# Side-chain replacements in a minibinder against a Methanocella DNA alkylation repair enzyme

Target, the enzyme from Methanocella sp. CWC-04: MAFIRDKELGTYGRSLQRSIIEVFPDGIMPYTDMSSWRYDASKWKRRAVPVAMIKLLKTVEDPVQLLDFIRPMMMDKERVVHQGLGWFLRETWKKYPVQVESFLLVWKDSSPRLIFQYATEKMTPENKARLKKAGKKN

Starting binder, 71 residues: MSLEEELEALLQEAFALYIMFIILLEIWKEAKEEGDKDDEEMAEDFMEELKEEMSKFQKRIEKVIEEIEKQ

Computed backbone of the complex, before any changes:
Amino acid sequence: MAFIRDKELGTYGRSLQRSIIEVFPDGIMPYTDMSSWRYDASKWKRRAVPVAMIKLLKTVEDPVQLLDFIRPMMMDKERVVHQGLGWFLRETWKKYPVQVESFLLVWKDSSPRLIFQYATEKMTPENKARLKKAGKKN
Amino acid sequence: MSLEEELEALLQEAFALYIMFIILLEIWKEAKEEGDKDDEEMAEDFMEELKEEMSKFQKRIEKVIEEIEKQ
């Protein structure tokens, strides 16, 4: 059977794999590796990656591996992917504010702003100002 | 591209939408149980968008199946 990931998504991927097997007992819909979904042509598969990783936040002790996993997606072109990334980053920020703020500072001048609109929604106005694109004041 | 190849691509896309819906439903359930209204609302918004997209794919799949059956 296909696997979603070797590490952080493995447990969630197995739960989802079982649900898929129950719905499609003949294996008509092959289980796929969600790691490769980061680069898939389908914007919906790409969005599914960060959304699924929200579930992992309850089980990981260090967000660095999760942030590294989504880093290749920070220049994605699709709004639906930006929304998924932003939601994941917002939820990660609630638990690991220092690490996520450091991550966002690296990308603030290059990544699409919709990611930041979602990711910074619960931050103070001062914190949001630190994450605005260069050349924008206030 | 043949109709059969088009059907396979549509089914793979629909599968991805289904996986995402299951994930969203689990997040929504946990958010409700924990009283996390922010995540409850976000999951609901994502699920509503997804339902609309799934409906479009279902209709496309049905049309391709009908065309295959005419062959």

The site was mostly helical. It presented aromatic residues (Trp37, Trp44, Trp87), aliphatic ones (Ile20, Val51, Ile54) and many positive charges (Arg47, Lys55, Lys58, Arg90, Lys94), along with the acidic Glu91. The binder met it with two helices.

All structures and binding effects were computed, not measured. Each mutant was compared with the parent, the best design up to that point.

## Mutant 1

Met20→Glu replaced a first-helix residue that lay against the target's Trp44, Arg47 and Ala48. The mutant was predicted to bind more tightly and became the parent. In a shifted pose, Glu20 kept touching Arg47 and Ala48 and formed a salt bridge with Arg47, a charge pairing that probably explained the gain.

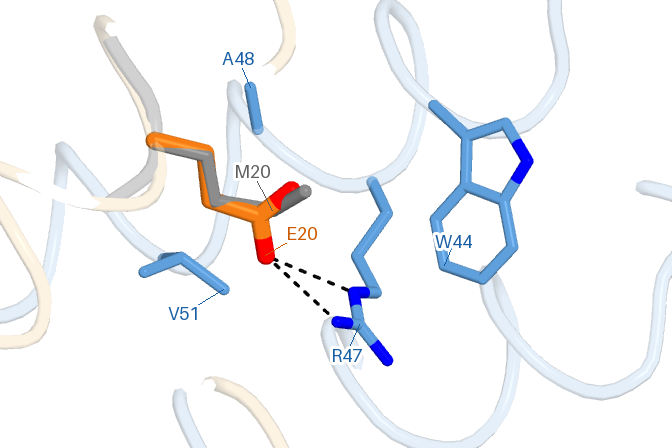
Met20→Glu by the target's Trp44, Arg47, Ala48 and Val51, with the old side chain gray, the new one orange and target residues blue. These views use one predicted model apiece and draw its polar contacts as dashes; the discussion ignores those that don't recur across predictions.

## Mutant 2

Phe15→Ala removed a first-helix ring that had no steady target contact in the parent. The replacement was predicted to be tolerated, but was not kept. The pose moved, and Ala15 just grazed the target's Ile20. The ring had apparently contributed little.

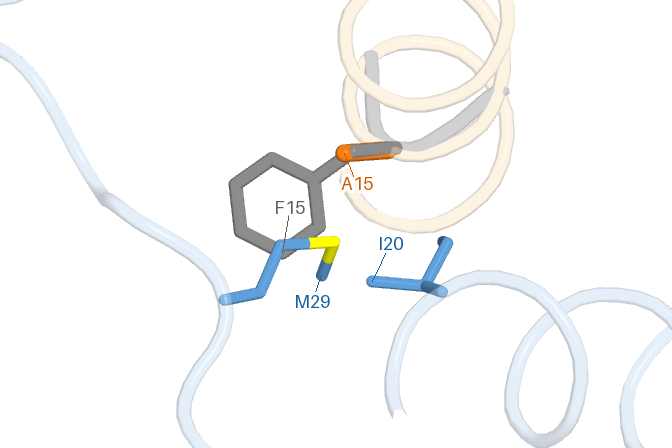
Phe15→Ala near the target's Ile20 and Met29, with the old binder overlaid on the new pose.

## Mutant 3

Asp39→Thr + Glu53→Gln removed two charges from the second helix. Asp39 had hydrogen-bonded to the target's Trp87 and paired with Arg90, but sat near the like-charged Glu91; Glu53 had rested on Trp44. Tighter binding was predicted, and both replacements were carried forward.

Thr39 hydrogen-bonded to the target's Glu91 and Lys94, while Gln53 stayed on Trp44. The binder's Asp38 picked up salt bridges to Arg90 and Lys94, though it now lay near Glu91 itself. A neutral hydroxyl may suit this patch of mixed charge, but neither replacement was tested alone.

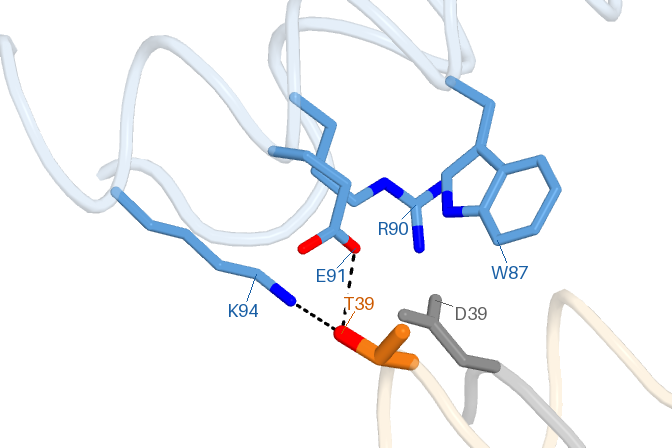
Asp39→Thr with the target's Trp87, Arg90, Glu91 and Lys94.

## Mutant 4

Leu11→Ala shortened a first-helix residue with no steady hold on the target. Predicted binding was essentially unchanged, so the parent stayed. Ala11 likewise had no lasting partner, and small contact gains elsewhere brought no clear benefit.

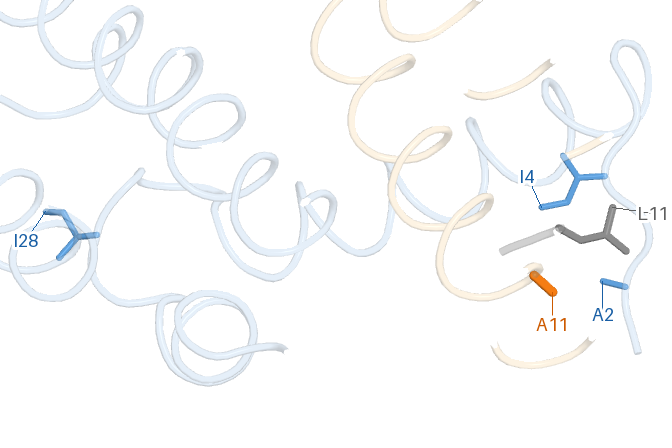
Leu11→Ala near the target's Ala2, Ile4 and Ile28.

## Mutant 5

Leu24→Trp enlarged a first-helix side chain that sat against the target's Val51 and Trp87. This was predicted to be severely damaging. Trp24 touched the same pair, but the pose shifted, the binder's Ile27 lost the target's Lys55 and Trp87, and its Glu34 lost Lys58. The indole was probably too bulky for the space.

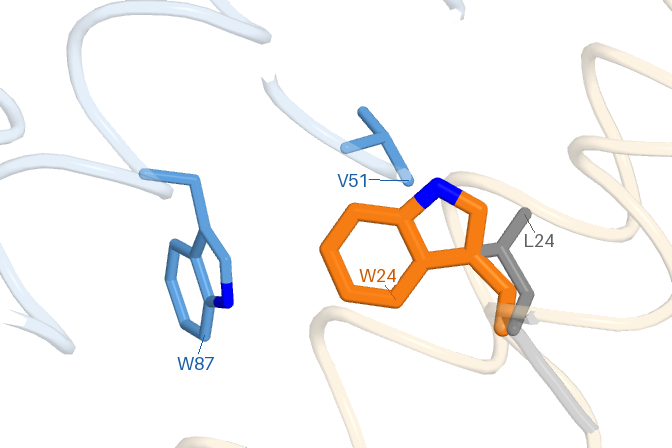
Leu24→Trp with the target's Val51 and Trp87, the old binder overlaid on the new pose.

## Mutant 6

Glu13→Phe + Ile27→Gln altered the first helix. Glu13 had hydrogen-bonded to the target's Ser42, and Ile27 had nestled against Ile54, Lys55 and Trp87. The pair was predicted to bind far more weakly.

In the altered pose, Phe13 touched the target's Ser42, Trp44 and Lys45 without the hydrogen bond, and Gln27 kept only Ile54 and Trp87. The lost bond, an amide on a hydrophobic surface, or both could have been responsible.

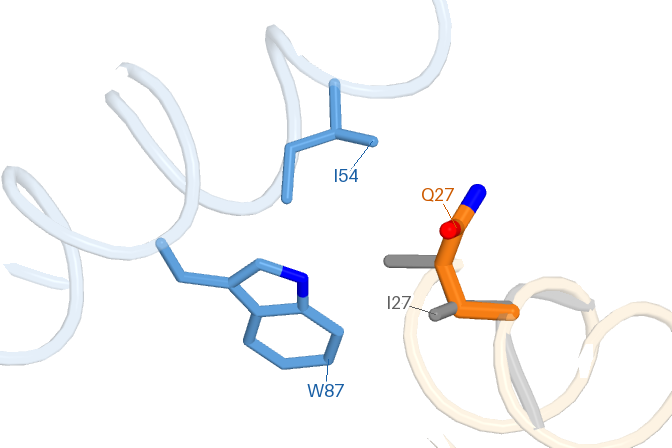
Ile27→Gln with the target's Ile54 and Trp87, the old binder overlaid on the new pose.

## Mutant 7

Ile19→Glu put a charge on a first-helix position that touched the target's Ile20. The prediction hardly moved, and the parent was retained. The binder repositioned, leaving Glu19 without a steady partner, so the original contact seemed dispensable.

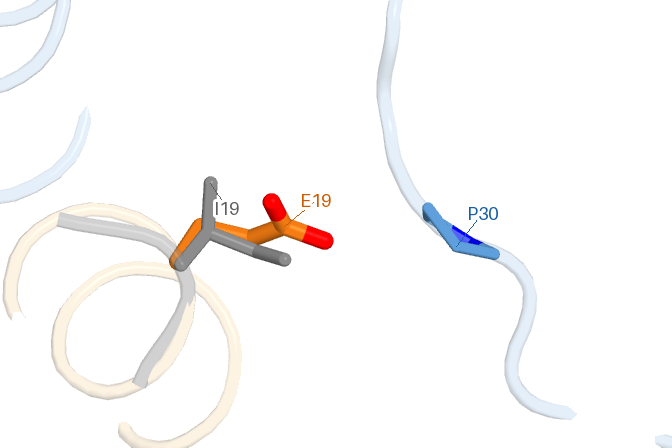
Ile19→Glu near the target's Pro30, with the old binder overlaid on the new pose.

## Mutant 8

Phe46→Gly removed a second-helix ring that contacted the target's Arg47, Val51, Gln83, Gly84 and Trp87. Much weaker binding was predicted. Gly46 only brushed Arg47 and Trp87, the pose changed, and the binder's Leu24 and Ile27 both came off Trp87. The ring likely anchored this hydrophobic cluster, and glycine may also have destabilized the helix.

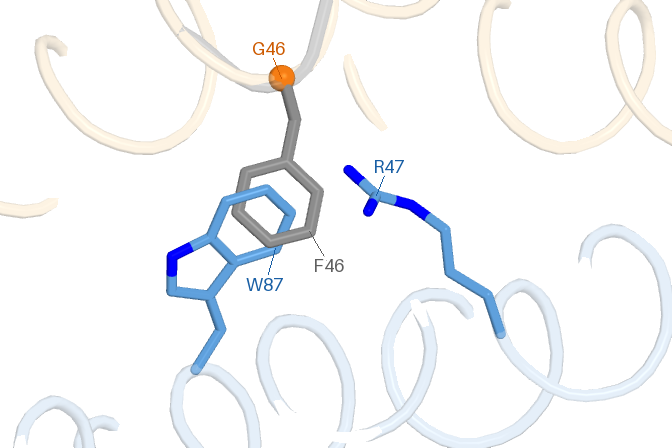
Phe46→Gly with the target's Arg47 and Trp87, the old binder overlaid on the new pose.

## Mutant 9

Ile23→Val trimmed a first-helix residue lying on the target's Val51, Ala52 and Lys55. It was predicted to be tolerated, without displacing the parent. Val23 kept Val51 and Ala52 and traded Lys55 for Phe24, suggesting that either branched hydrophobe could cover this patch.

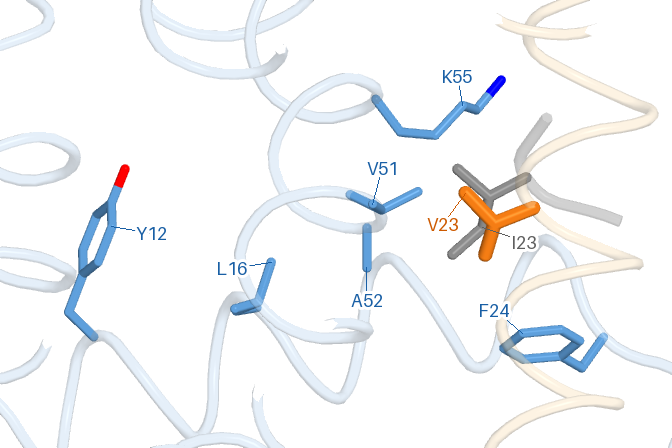
Ile23→Val with target residues including Phe24, Val51, Ala52 and Lys55.

## Mutant 10

Lys29→Asp reversed a first-helix charge that had no steady target partner. The predicted effect was neutral, and the replacement was dropped. Although the pose shifted, Asp29 found no partner either. Negative charge alone seemed to offer little without a positive group to pair with.

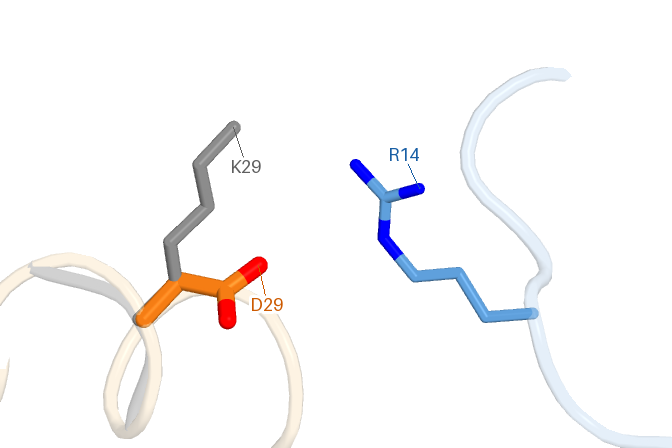
Lys29→Asp near the target's Arg14, with the old binder overlaid on the new pose.

## Mutant 11

Ile19→Val shortened the first-helix residue touching the target's Ile20. The mutant was predicted to bind about as well as the parent, which stayed. Val19 touched both Ile20 and Trp37. Taken with the glutamate result, this suggested a permissive position.

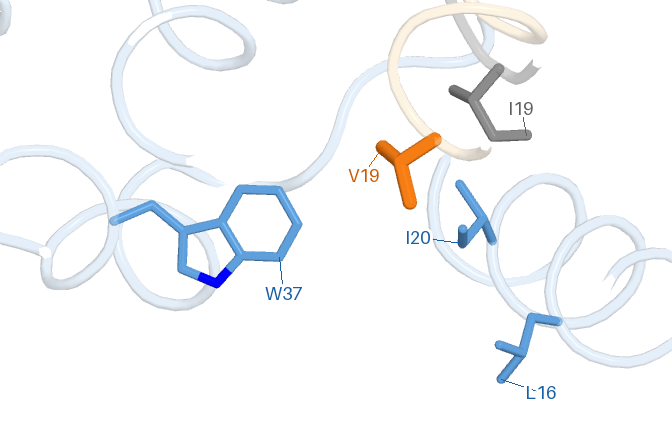
Ile19→Val with the target's Leu16, Ile20 and Trp37.

## Mutant 12

Glu30→Trp replaced a first-helix acid that formed a salt bridge with the target's Lys55. The mutant was predicted to bind more weakly. Trp30 leaned on Lys58 instead, and the binder's Asp38 lost its bridges to Arg90 and Lys94. The new packing apparently could not repay the lost charge pairs.

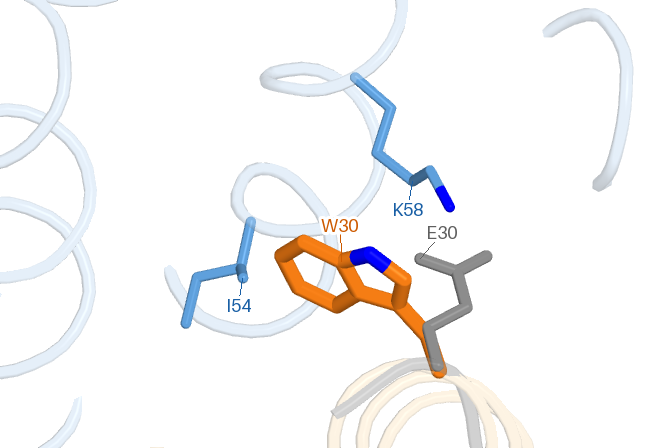
Glu30→Trp with the target's Ile54 and Lys58, the old binder overlaid on the new pose.

## Mutant 13

Ala43→Ile enlarged a small second-helix residue resting on the target's Trp87. The prediction was for weaker binding. Ile43 still touched Trp87, but the binder's Leu24 lost the target's Val51 and its Asp38 lost Arg90. The extra bulk may have wedged the surfaces apart.

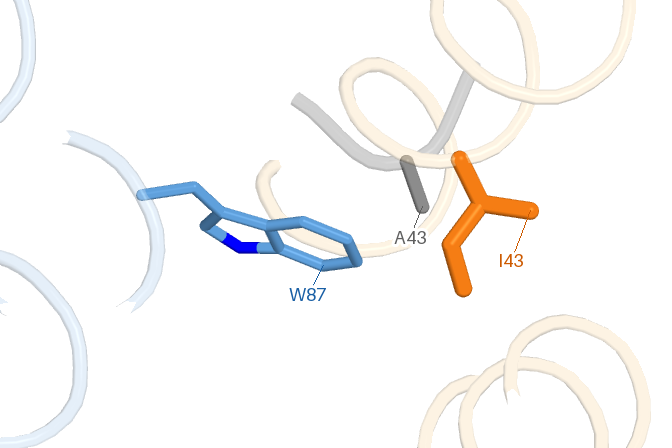
Ala43→Ile with the target's Trp87.

## Mutant 14

Ala43→Leu placed a differently branched side chain where alanine met the target's Trp87. It was predicted to be strongly damaging. Leu43 kept that contact, but the pose shifted, separating the binder's Ile27 from Trp87 and its Asp38 from Arg90. Both results at this position pointed to limited room.

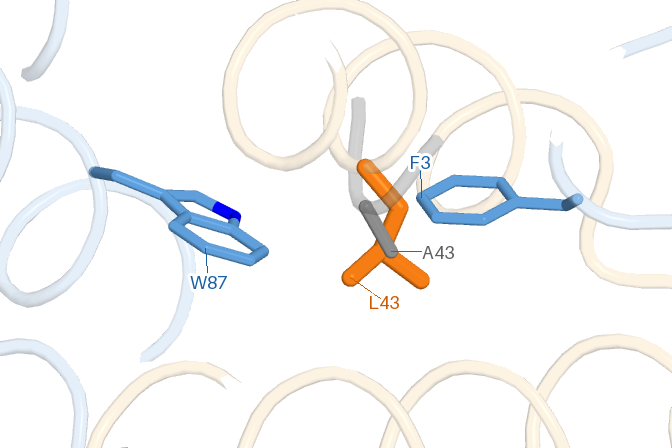
Ala43→Leu with the target's Phe3 and Trp87, the old binder overlaid on the new pose.

## Mutant 15

Glu30→Ile + Phe46→Leu changed one residue in each helix. Glu30 had paired with the target's Lys55, and Phe46 had spanned Arg47, Val51, Gln83, Gly84 and Trp87. Predicted binding fell sharply.

Ile30 touched the target's Lys58 but could make no salt bridge, and Leu46 reached only Arg47 and Trp87. Both losses echoed the earlier single replacements at these positions, but their shares could not be separated.

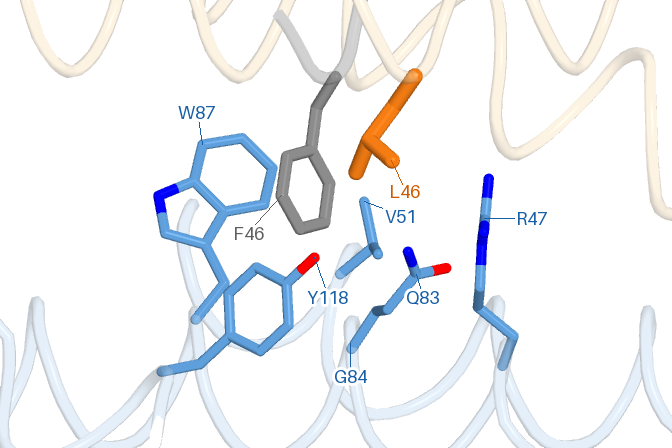
Phe46→Leu with the target's Arg47, Val51, Gln83, Gly84, Trp87 and Tyr118.

## Mutant 16

Leu50→Asn made a second-helix residue polar where it had rested on the target's Trp44. The replacement was predicted to be advantageous and was kept.

Asn50 had no steady target contact, so its own interactions did not explain the gain. The pose shifted, bringing the binder's Phe15 onto the target's Pro30 and its Tyr18 onto Leu16 and Gln17. The benefit may have come from this repositioning.

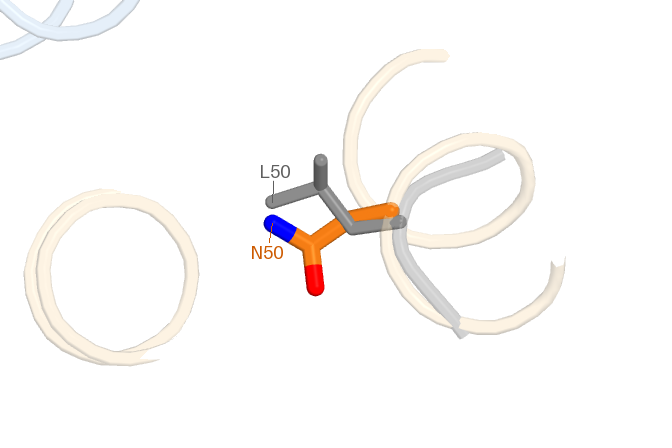
Leu50→Asn, with the old binder overlaid on the new pose and no target residue close enough to draw.

## Final design

The best design was mutant 16, carrying Met20→Glu + Asp39→Thr + Leu50→Asn + Glu53→Gln. It was predicted to bind far more tightly than the starting binder, with a confidently modelled interface.

Final sequence: MSLEEELEALLQEAFALYIEFIILLEIWKEAKEEGDKDTEEMAEDFMEENKEQMSKFQKRIEKVIEEIEKQ

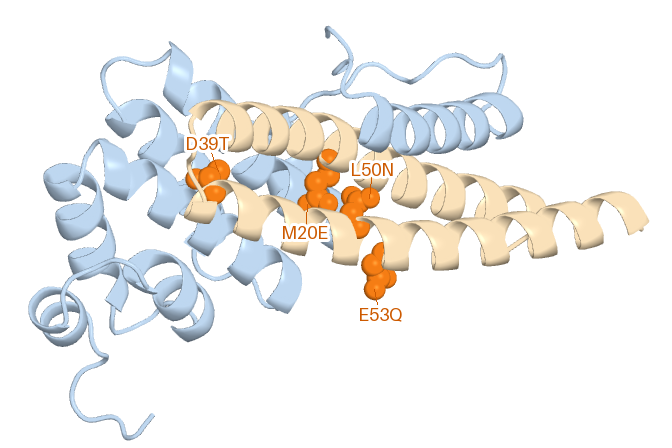
The final complex, with the target pale blue, the binder pale orange and the replaced side chains as orange spheres.

## What the target wanted

The predictions favored a closely fitted hydrophobic cluster on the target's Val51 and Trp87. On the binder, that meant a broad ring at Phe46, a medium aliphatic at Leu24, a small residue at Ala43 and isoleucine or valine at 23. Ile27 completed the cluster, though it was changed only in a pair.

Around this core, they favored acids with definite partners: the binder's Glu20 with the target's Arg47, and its Glu30 with Lys55. Neutral polar residues at binder positions 39 and 53 were favored together, and asparagine at 50 helped, probably indirectly.

Binder positions 11, 15, 19 and 29 tolerated the replacements tried, although Leu11 and Phe15 both touched the target in the final pose and might matter more there. The predictions argued against adding bulk at 24 or 43, removing the ring at 46, and exchanging the salt bridge at 30 for hydrophobic contact.